# Designing a nanobody against ribosomal protein bS18-alanine N-acetyltransferase

The target was [ribosomal protein bS18]-alanine N-acetyltransferase from a Marinimicrobia bacterium: MIIDGNKKYLNDIIIIEKKIYPQPWSKNHFENDLKHPAGYNKLFIIDDKCVAYLFGYSIKDEFHLNNLSVCKKYQKQGIATLLLNDVIQYSNNSNLSKILLEVRCDNYAAINLYEKFKFEKYSIRKDYYKKGKDAFLYTKSIK

The starting nanobody, numbered sequentially along its chain, was: EVQLVESGGGLVQAGGSLRLSCVASGIGANLKSMAWYRQPPGNERDWVATILNGLTFYADSVKGRFTVSRDNAKNTLYLQMNSLEPEDTATYYCWDVLQNIWGQGTLVTVSS

Predicted starting complex, target first:
Amino acid sequence: MIIDGNKKYLNDIIIIEKKIYPQPWSKNHFENDLKHPAGYNKLFIIDDKCVAYLFGYSIKDEFHLNNLSVCKKYQKQGIATLLLNDVIQYSNNSNLSKILLEVRCDNYAAINLYEKFKFEKYSIRKDYYKKGKDAFLYTKSIK
Amino acid sequence: EVQLVESGGGLVQAGGSLRLSCVASGIGANLKSMAWYRQPPGNERDWVATILNGLTFYADSVKGRFTVSRDNAKNTLYLQMNSLEPEDTATYYCWDVLQNIWGQGTLVTVSS
């Protein structure tokens, strides 16, 4: 079940983040994003536990997707796709013109997902995550 | 390529019932992660129900009235709609979540 981001599930989010990423967001980062006045943060809940989350915000006519993560137990079942579709629908309903994101060059699963949703790579930031680990910049036009 | 075809729509009186079908075909077709959406006339597509590998989720507006199910032998996803209301009038679409493939839709009209 997709719900709005809230502090009740913060511990679940932190556990997932630490297990997935070598450079996880801090607790303070999540807390600040939850308080962001333009924030659009969604959680996927199963049996009163957060198993996936999406964090982003809108500014002017753009949506910036900052984090999309699914716990390992529930990966490859379409949860990330459900969250991504939710933000695309939100962006349409809010008259935003595009969605922007950054993804590790070696995150093939995420890249495949974004390209299935017709996101297009438009730039590369070399060594963004660490030496030899570039960020691919993707955008999707909303119409 | 996966293809999805919805059927079972039609005209029904308020309080009535319909069962929609979504038949999946083609290479890679399966029913593990599927959803139903609906588009009321002149409006955006609204989420109705999702099935994720046996787990089911429903929009508040249909909870208790609608049931999603599947028959893997027939590669068919069902939406059982009971206690229909005029507000349920819409074109209903099935969606293969993993393949990002939509069906053509089937029209449901609920008259008062």
């Amino acid at each position: 079940m997709i719900i709005d981001g809230n502090k009740k599930y913060l511990n679940d989010i932190i556990i997932i983040e630490k297990k997935i990423y070598p450079q996880p967001w801090s607790k303070n980062h999540f807390e600040n994003d939850l308080k962001h006045p333009a924030g659009y943060n969604k959680l996927f809940i199963i049996d009163d536990k957060c198993v996936a989350y999406l964090f982003g915000y809108s500014i002017k006519d753009e949506f910036h997707l900052n984090n999309l993560s699914v716990c390992k137990k529930y990966q490859k079942q379409g949860i990330a796709t459900l969250l991504l579709n939710d933000v695309i629908q939100y962006s349409n309903n809010s008259n935003l013109s595009k969605i922007l994101l950054e993804v590790r060059c070696d995150n093939y699963a995420a890249i495949n997902l974004y390209e299935k949703f017709k996101f297009e790579k438009y730039s590369i930031r070399k060594d963004y995550y660490k030496k030899g680990k570039d960020a691919f910049l993707y955008t999707k036009s909303i119409k | 390529e996966v293809q999805l075809v919805e059927s079972g729509g039609g005209l029904v009186q308020a309080g009535g019932s319909l069962r929609l079908s979504c038949v999946a075909s083609g290479i890679g077709a399966n029913l593990k992660s599927m959803a139903w959406y609906r588009q009321p006339p002149g409006n955006e597509r609204d989420w109705v129900a999702t099935i994720l590998n046996g787990l089911t989720f429903y929009a508040d507006s249909v909870k208790g009235r609608f049931t999603v199910s599947r028959d893997n032998a027939k590669n068919t996803l069902y939406l059982q709609m009971n206690s229909l209301e005029p507000e349920d009038t819409a074109t209903y679409y099935c969606w293969d979540v993993l393949q990002n493939i939509w069906g053509q839709g089937t029209l449901v009209t609920v008259s008062s």

All structures and binding outcomes here were predicted by a model, and none was measured in an experiment.

1. F57I was predicted to bind worse than the starting design, which remained the incumbent, or best design so far. Phe57 in CDR2 lay against the target's Met1 and Phe44, and isoleucine reached both as well. The contacts therefore did not explain the loss, although a flat ring may have covered this surface better than a branched side chain.

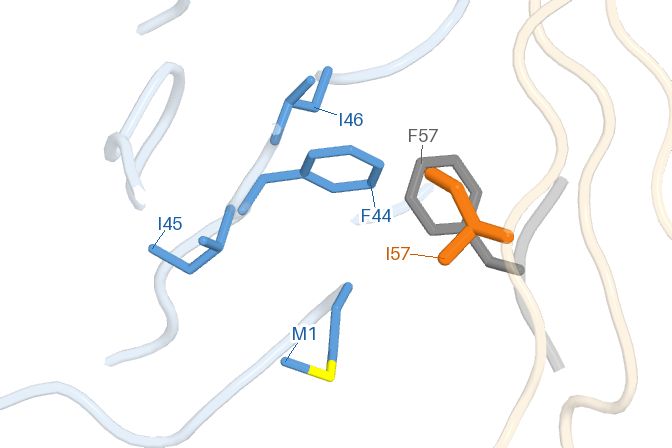
F57I near target Met1, Phe44 and Ile46, with the old side chain in gray, the new one in orange and target residues in blue. Throughout, dashed lines are the polar contacts of just the one model drawn; some don't hold up in repeat predictions, and the text doesn't count them.

2. Y58L/V97M greatly reduced predicted binding and was dropped. Tyr58 in CDR2 had only grazed the target's Met1, whereas Val97 in CDR3 sat against Gly78, Thr81 and Leu82. The model could not place the variant reliably. Position 97 was the likelier cause, given its closer contact, but the two edits could not be separated.

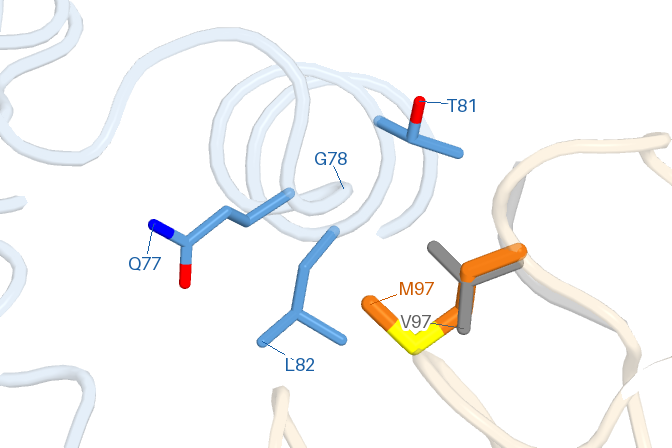
V97M beside target Gly78, Thr81 and Leu82.

3. With L52F, predicted affinity decreased, and the incumbent stood. Leu52 in CDR2 occupied a hydrophobic patch formed by the target's Phe44, Ile79 and Leu82. Phenylalanine is also hydrophobic, yet no dependable binding pose emerged. Its larger, rigid ring may not have fitted the space available.

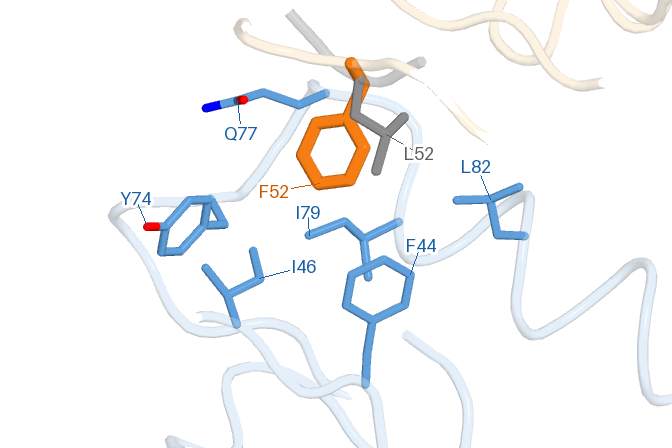
L52F among target Phe44, Ile79 and Leu82.

4. L98S was predicted to bind far worse and was discarded. Leu98 in CDR3 rested on Gln77 in a target loop, and its backbone formed a hydrogen bond with the target's Lys116. With serine, the pose became uncertain. Serine can offer the same backbone bond, so the loss of leucine's nonpolar bulk was the more plausible explanation.

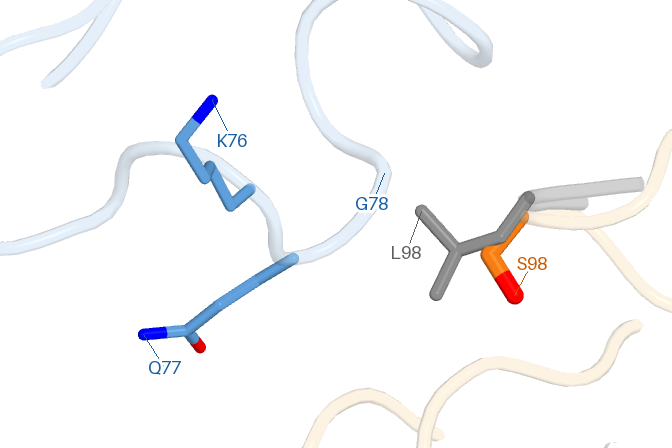
L98S next to target Lys76, Gln77 and Gly78.

5. N53R left predicted binding essentially unchanged, so it was not adopted. Asn53 in CDR2 just brushed the target's Gln77, while the longer arginine lay against it. A hydrogen bond also appeared between the binder's Glu44 and the target's Asn93. Additional contacts did not amount to a better design.

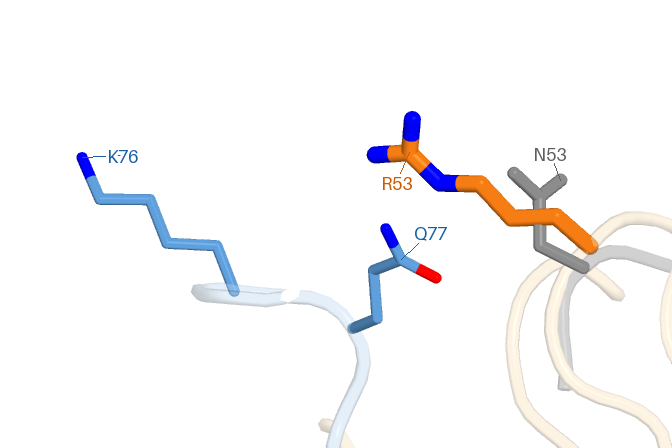
N53R near target Lys76 and Gln77.

6. V97I/Q99R was far inferior by the score and was rejected. Val97 had contacted the target's Gly78, Thr81 and Leu82, and Gln99, also in CDR3, had only skimmed Lys116. The variant had no trustworthy pose. Isoleucine might have crowded the site by adding bulk to a side chain branched near the backbone, or arginine might have been repelled by the lysine; neither edit was tested alone.

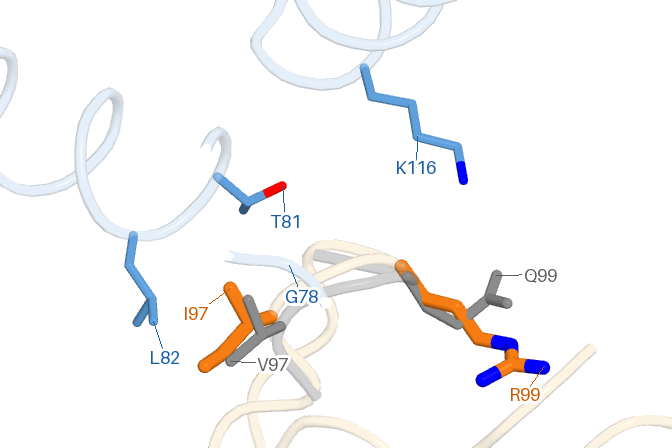
V97I/Q99R laid onto the earlier design's pose, with target Gly78, Thr81, Leu82 and Lys116.

7. For W95Q, predicted binding was reduced, and tryptophan was retained. Trp95 in CDR3 covered Thr81 and Asn85 on a target helix. Glutamine might seem a natural partner for these polar residues, but the model no longer settled on a pose. A flexible amide was apparently a poor substitute for a flat, rigid ring.

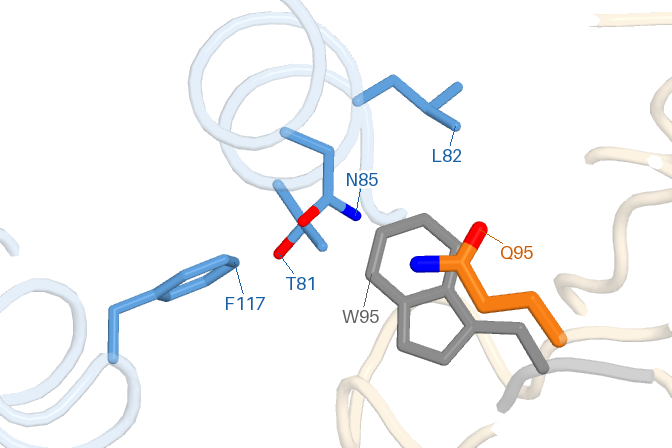
W95Q against target Thr81, Leu82, Asn85 and Phe117.

8. Q99N made no appreciable difference to predicted affinity, and the incumbent stayed. Gln99 had been in marginal contact with the target's Lys116, and the shorter asparagine had no consistent partner. That light touch seemed to contribute little.

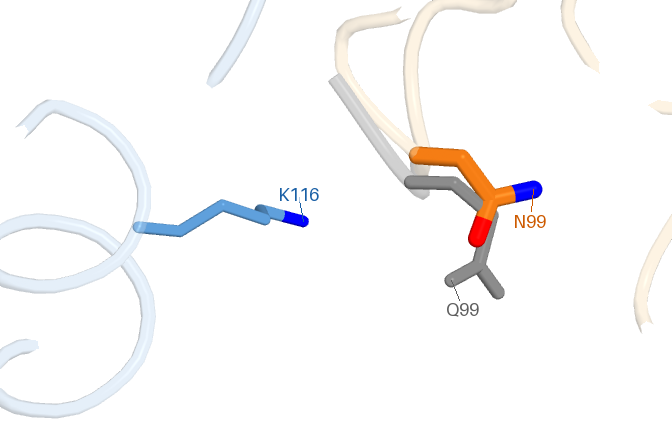
Q99N near target Lys116.

9. L98Q was predicted to bind worse and was set aside. Leucine had provided contact with the target's Gln77 and a backbone hydrogen bond to Lys116, whereas the glutamine variant could not be positioned with confidence. Glutamine is much closer to leucine in size than serine is, so this second loss suggested that nonpolar character mattered as well as bulk.

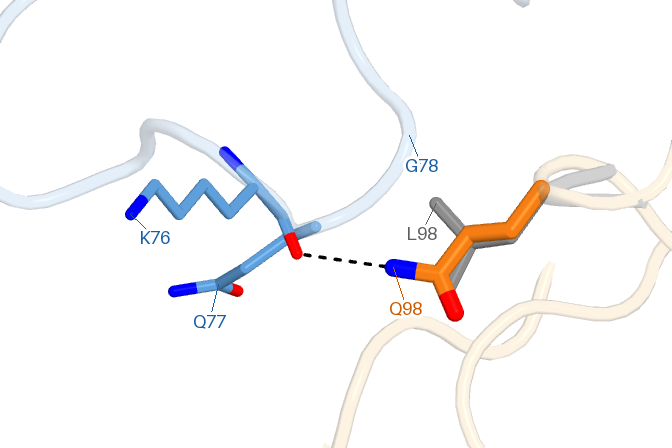
L98Q alongside target Lys76, Gln77 and Gly78.

10. T50Y/Y58M improved predicted binding and became the incumbent. Thr50 in CDR2 had reached only the target's Leu82, while tyrosine spanned both Leu82 and Phe44. Met58 had no lasting contact, giving up the faint one between Tyr58 and the target's Met1. The binder's Glu44 also gained a hydrogen bond to the target's Asn93. Fuller coverage of the hydrophobic patch was a plausible reason for the gain, though this pair of edits could not establish it.

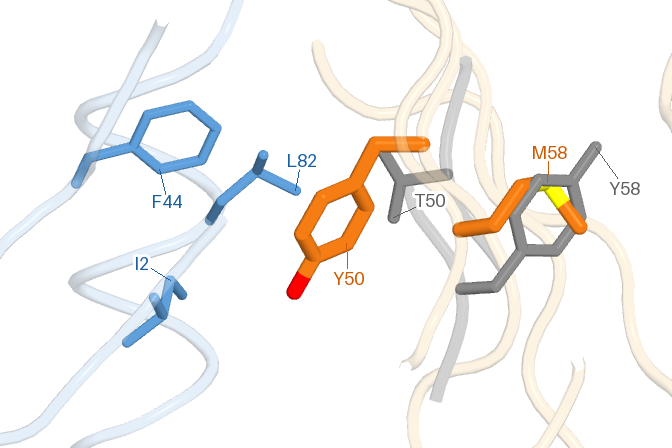
T50Y/Y58M with target Ile2, Phe44 and Leu82.

11. Predicted affinity decreased with L98D/Q99E, so neither edit was kept. Asp98 preserved the backbone hydrogen bond to the target's Lys116 but lost the contacts Leu98 made with Gln77 and Gly78 in the incumbent. Glu99, like glutamine, hardly reached Lys116, and no salt bridge appeared despite the opposite charges. The result agreed with a preference for leucine at 98, although Glu99 may have shared the responsibility.

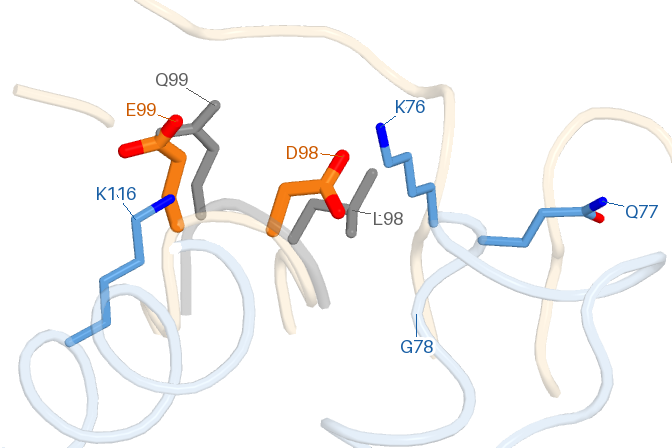
L98D/Q99E near target Gln77, Gly78 and Lys116.

12. V97L was predicted to bind better and was carried forward. Leucine kept valine's contacts with the target's Gly78, Thr81 and Leu82, and its backbone gained a hydrogen bond to Thr81. In CDR2, Asn53 settled against Gln77, while Leu52 lost contact with Leu82 and Phe57 with Phe44. Leucine branches farther from the backbone than valine or isoleucine, which may have let the loop sit better on the helix. Methionine and isoleucine had appeared only in unfavorable double edits, so a preference for this particular shape remained an inference.

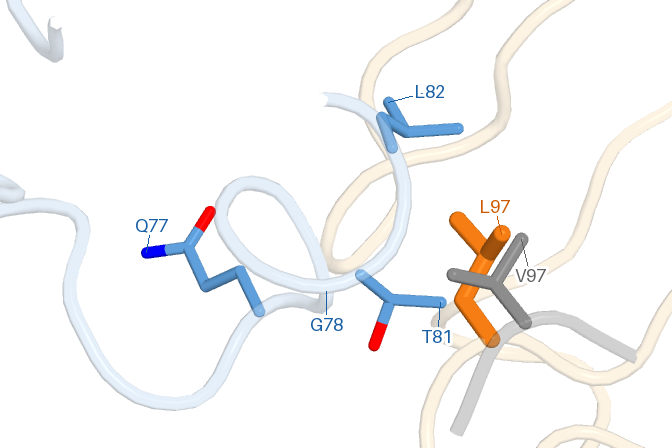
V97L against target Gly78, Thr81 and Leu82.

13. With N53G, predicted binding was about the same, and asparagine stayed. Removing the side chain reduced the contact with the target's Gln77 to a graze. Since neither arginine nor glycine had shifted the outcome, position 53 appeared tolerant.

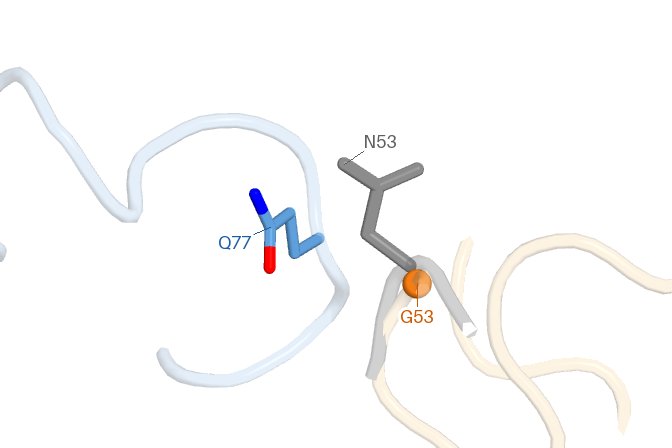
N53G beside target Gln77.

14. L52A/N53S was inferior by the score and was not retained. Ala52 lost leucine's contacts with the target's Phe44 and Ile79, and both new residues only brushed Gln77. The binder's Tyr50 left Phe44 and formed a hydrogen bond to the Gln77 backbone, while Leu55 and Leu98 picked up the target's Tyr74 and Lys76, respectively. Given the tolerance at 53, uncovering the hydrophobic patch at 52 was the likelier cause.

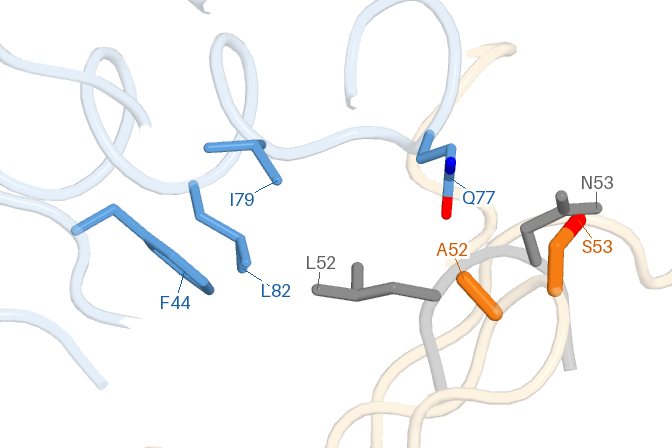
L52A/N53S with target Phe44, Gln77, Ile79 and Leu82.

15. Predicted affinity increased with N100I, which became the new incumbent. Asn100 in CDR3 had touched the target's Phe117 and formed a hydrogen bond to the Lys116 backbone. Isoleucine gave up that bond but nestled against Thr81, Lys116 and Phe117, and the binder's Trp95 now reached Phe117 too. Burying nonpolar surface here seemed to be worth more than a hydrogen bond for which water could compete.

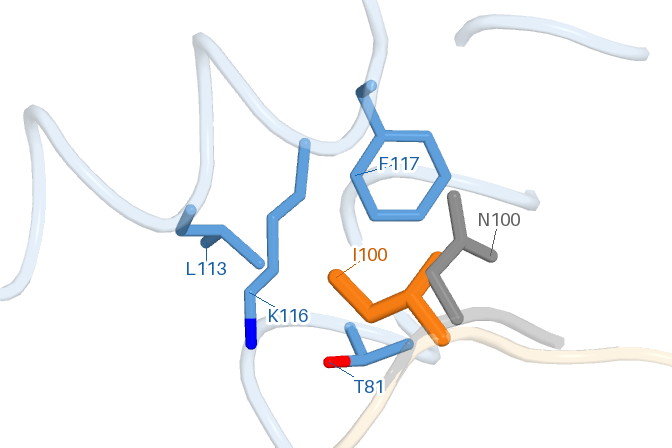
N100I among target Thr81, Leu113, Lys116 and Phe117.

16. Y50T, a return to the starting residue, was predicted to bind worse, so tyrosine stayed. Where Tyr50 had covered the target's Phe44 and Leu82, threonine scarcely reached Leu82. The binder's Phe57 regained Phe44, and Asn53 lost its contact with Gln77. Because Met58 was still present, this edit isolated the benefit of Tyr50 and supported crediting it with the gain in design 10.

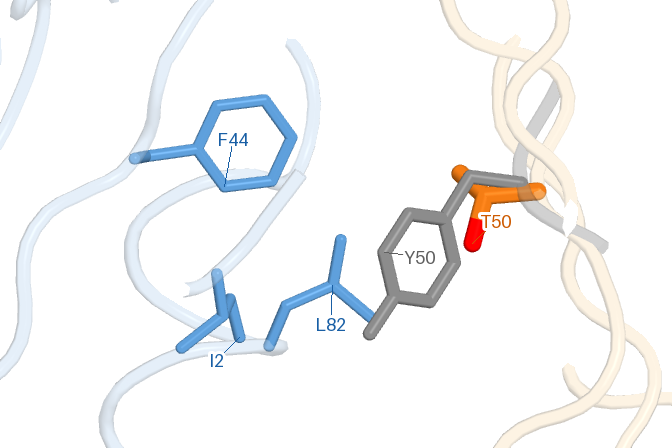
Y50T near target Ile2, Phe44 and Leu82.

17. N53R/W95H left predicted binding roughly level, and the incumbent was kept. Arg53 maintained contact with the target's Gln77 and added a hydrogen bond to the Lys76 backbone. His95 exchanged tryptophan's packing against Thr81, Asn85 and Phe117 for a hydrogen bond to Asn85. The binder's Tyr37 also bonded to Asn85, and Leu52 regained Leu82. These gains may have offset the smaller ring, but histidine was not tested alone.

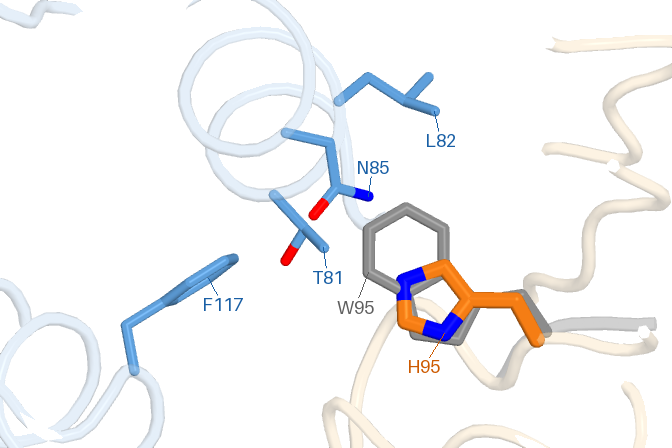
W95H beside target Thr81, Asn85 and Phe117.

The best design overall was design 15, which carried T50Y/Y58M/V97L/N100I. It had a confidently modelled interface and was predicted to bind far better than the start. Its sequence was: EVQLVESGGGLVQAGGSLRLSCVASGIGANLKSMAWYRQPPGNERDWVAYILNGLTFMADSVKGRFTVSRDNAKNTLYLQMNSLEPEDTATYYCWDLLQIIWGQGTLVTVSS

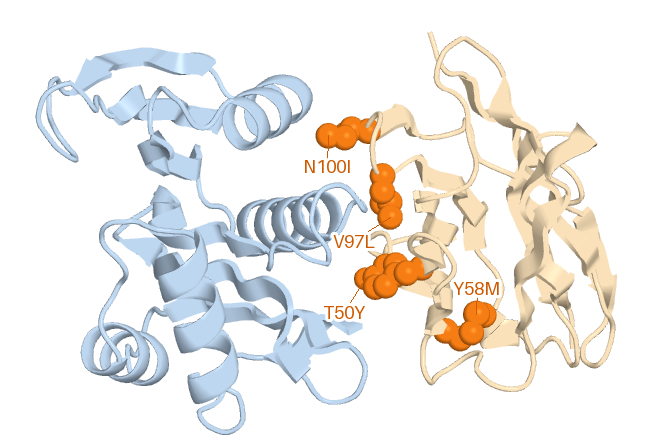
The final complex, with the target in pale blue, the binder in pale orange and the side chains that differ from the start as orange spheres.

Against this target, the predictions favored shape-matched hydrophobic side chains in two regions. In CDR2, Tyr50 and Leu52 covered the target's Phe44, Ile79 and Leu82. Position 50 did better with a large aromatic residue, and position 52 with a medium aliphatic one. Phenylalanine was preferred to isoleucine at 57, where it finally joined Leu55 against the target's Ile46.

In CDR3, the predictions favored leucine at 97 against the target's Thr81 and Leu82, leucine at 98 against Gln77, and isoleucine at 100 against Thr81, Lys116 and Phe117. Position 95 appeared to need a ring over Asn85, with tryptophan retained and histidine tolerated alongside Arg53. Hydrogen bonds supported this packing, from the binder's Ser33 to the Gln77 backbone and from the backbones of its Arg45 and Leu97 to the target's Gln89 and Thr81, respectively.

The predictions disfavored polar residues at 98, glutamine at 95, threonine at 50 and phenylalanine at 52. Alanine at 52, methionine or isoleucine at 97, and charged residues at 99 also warranted caution, though each was seen only in a double edit. Position 53 offered the most freedom, and Met58 had no demonstrated benefit of its own.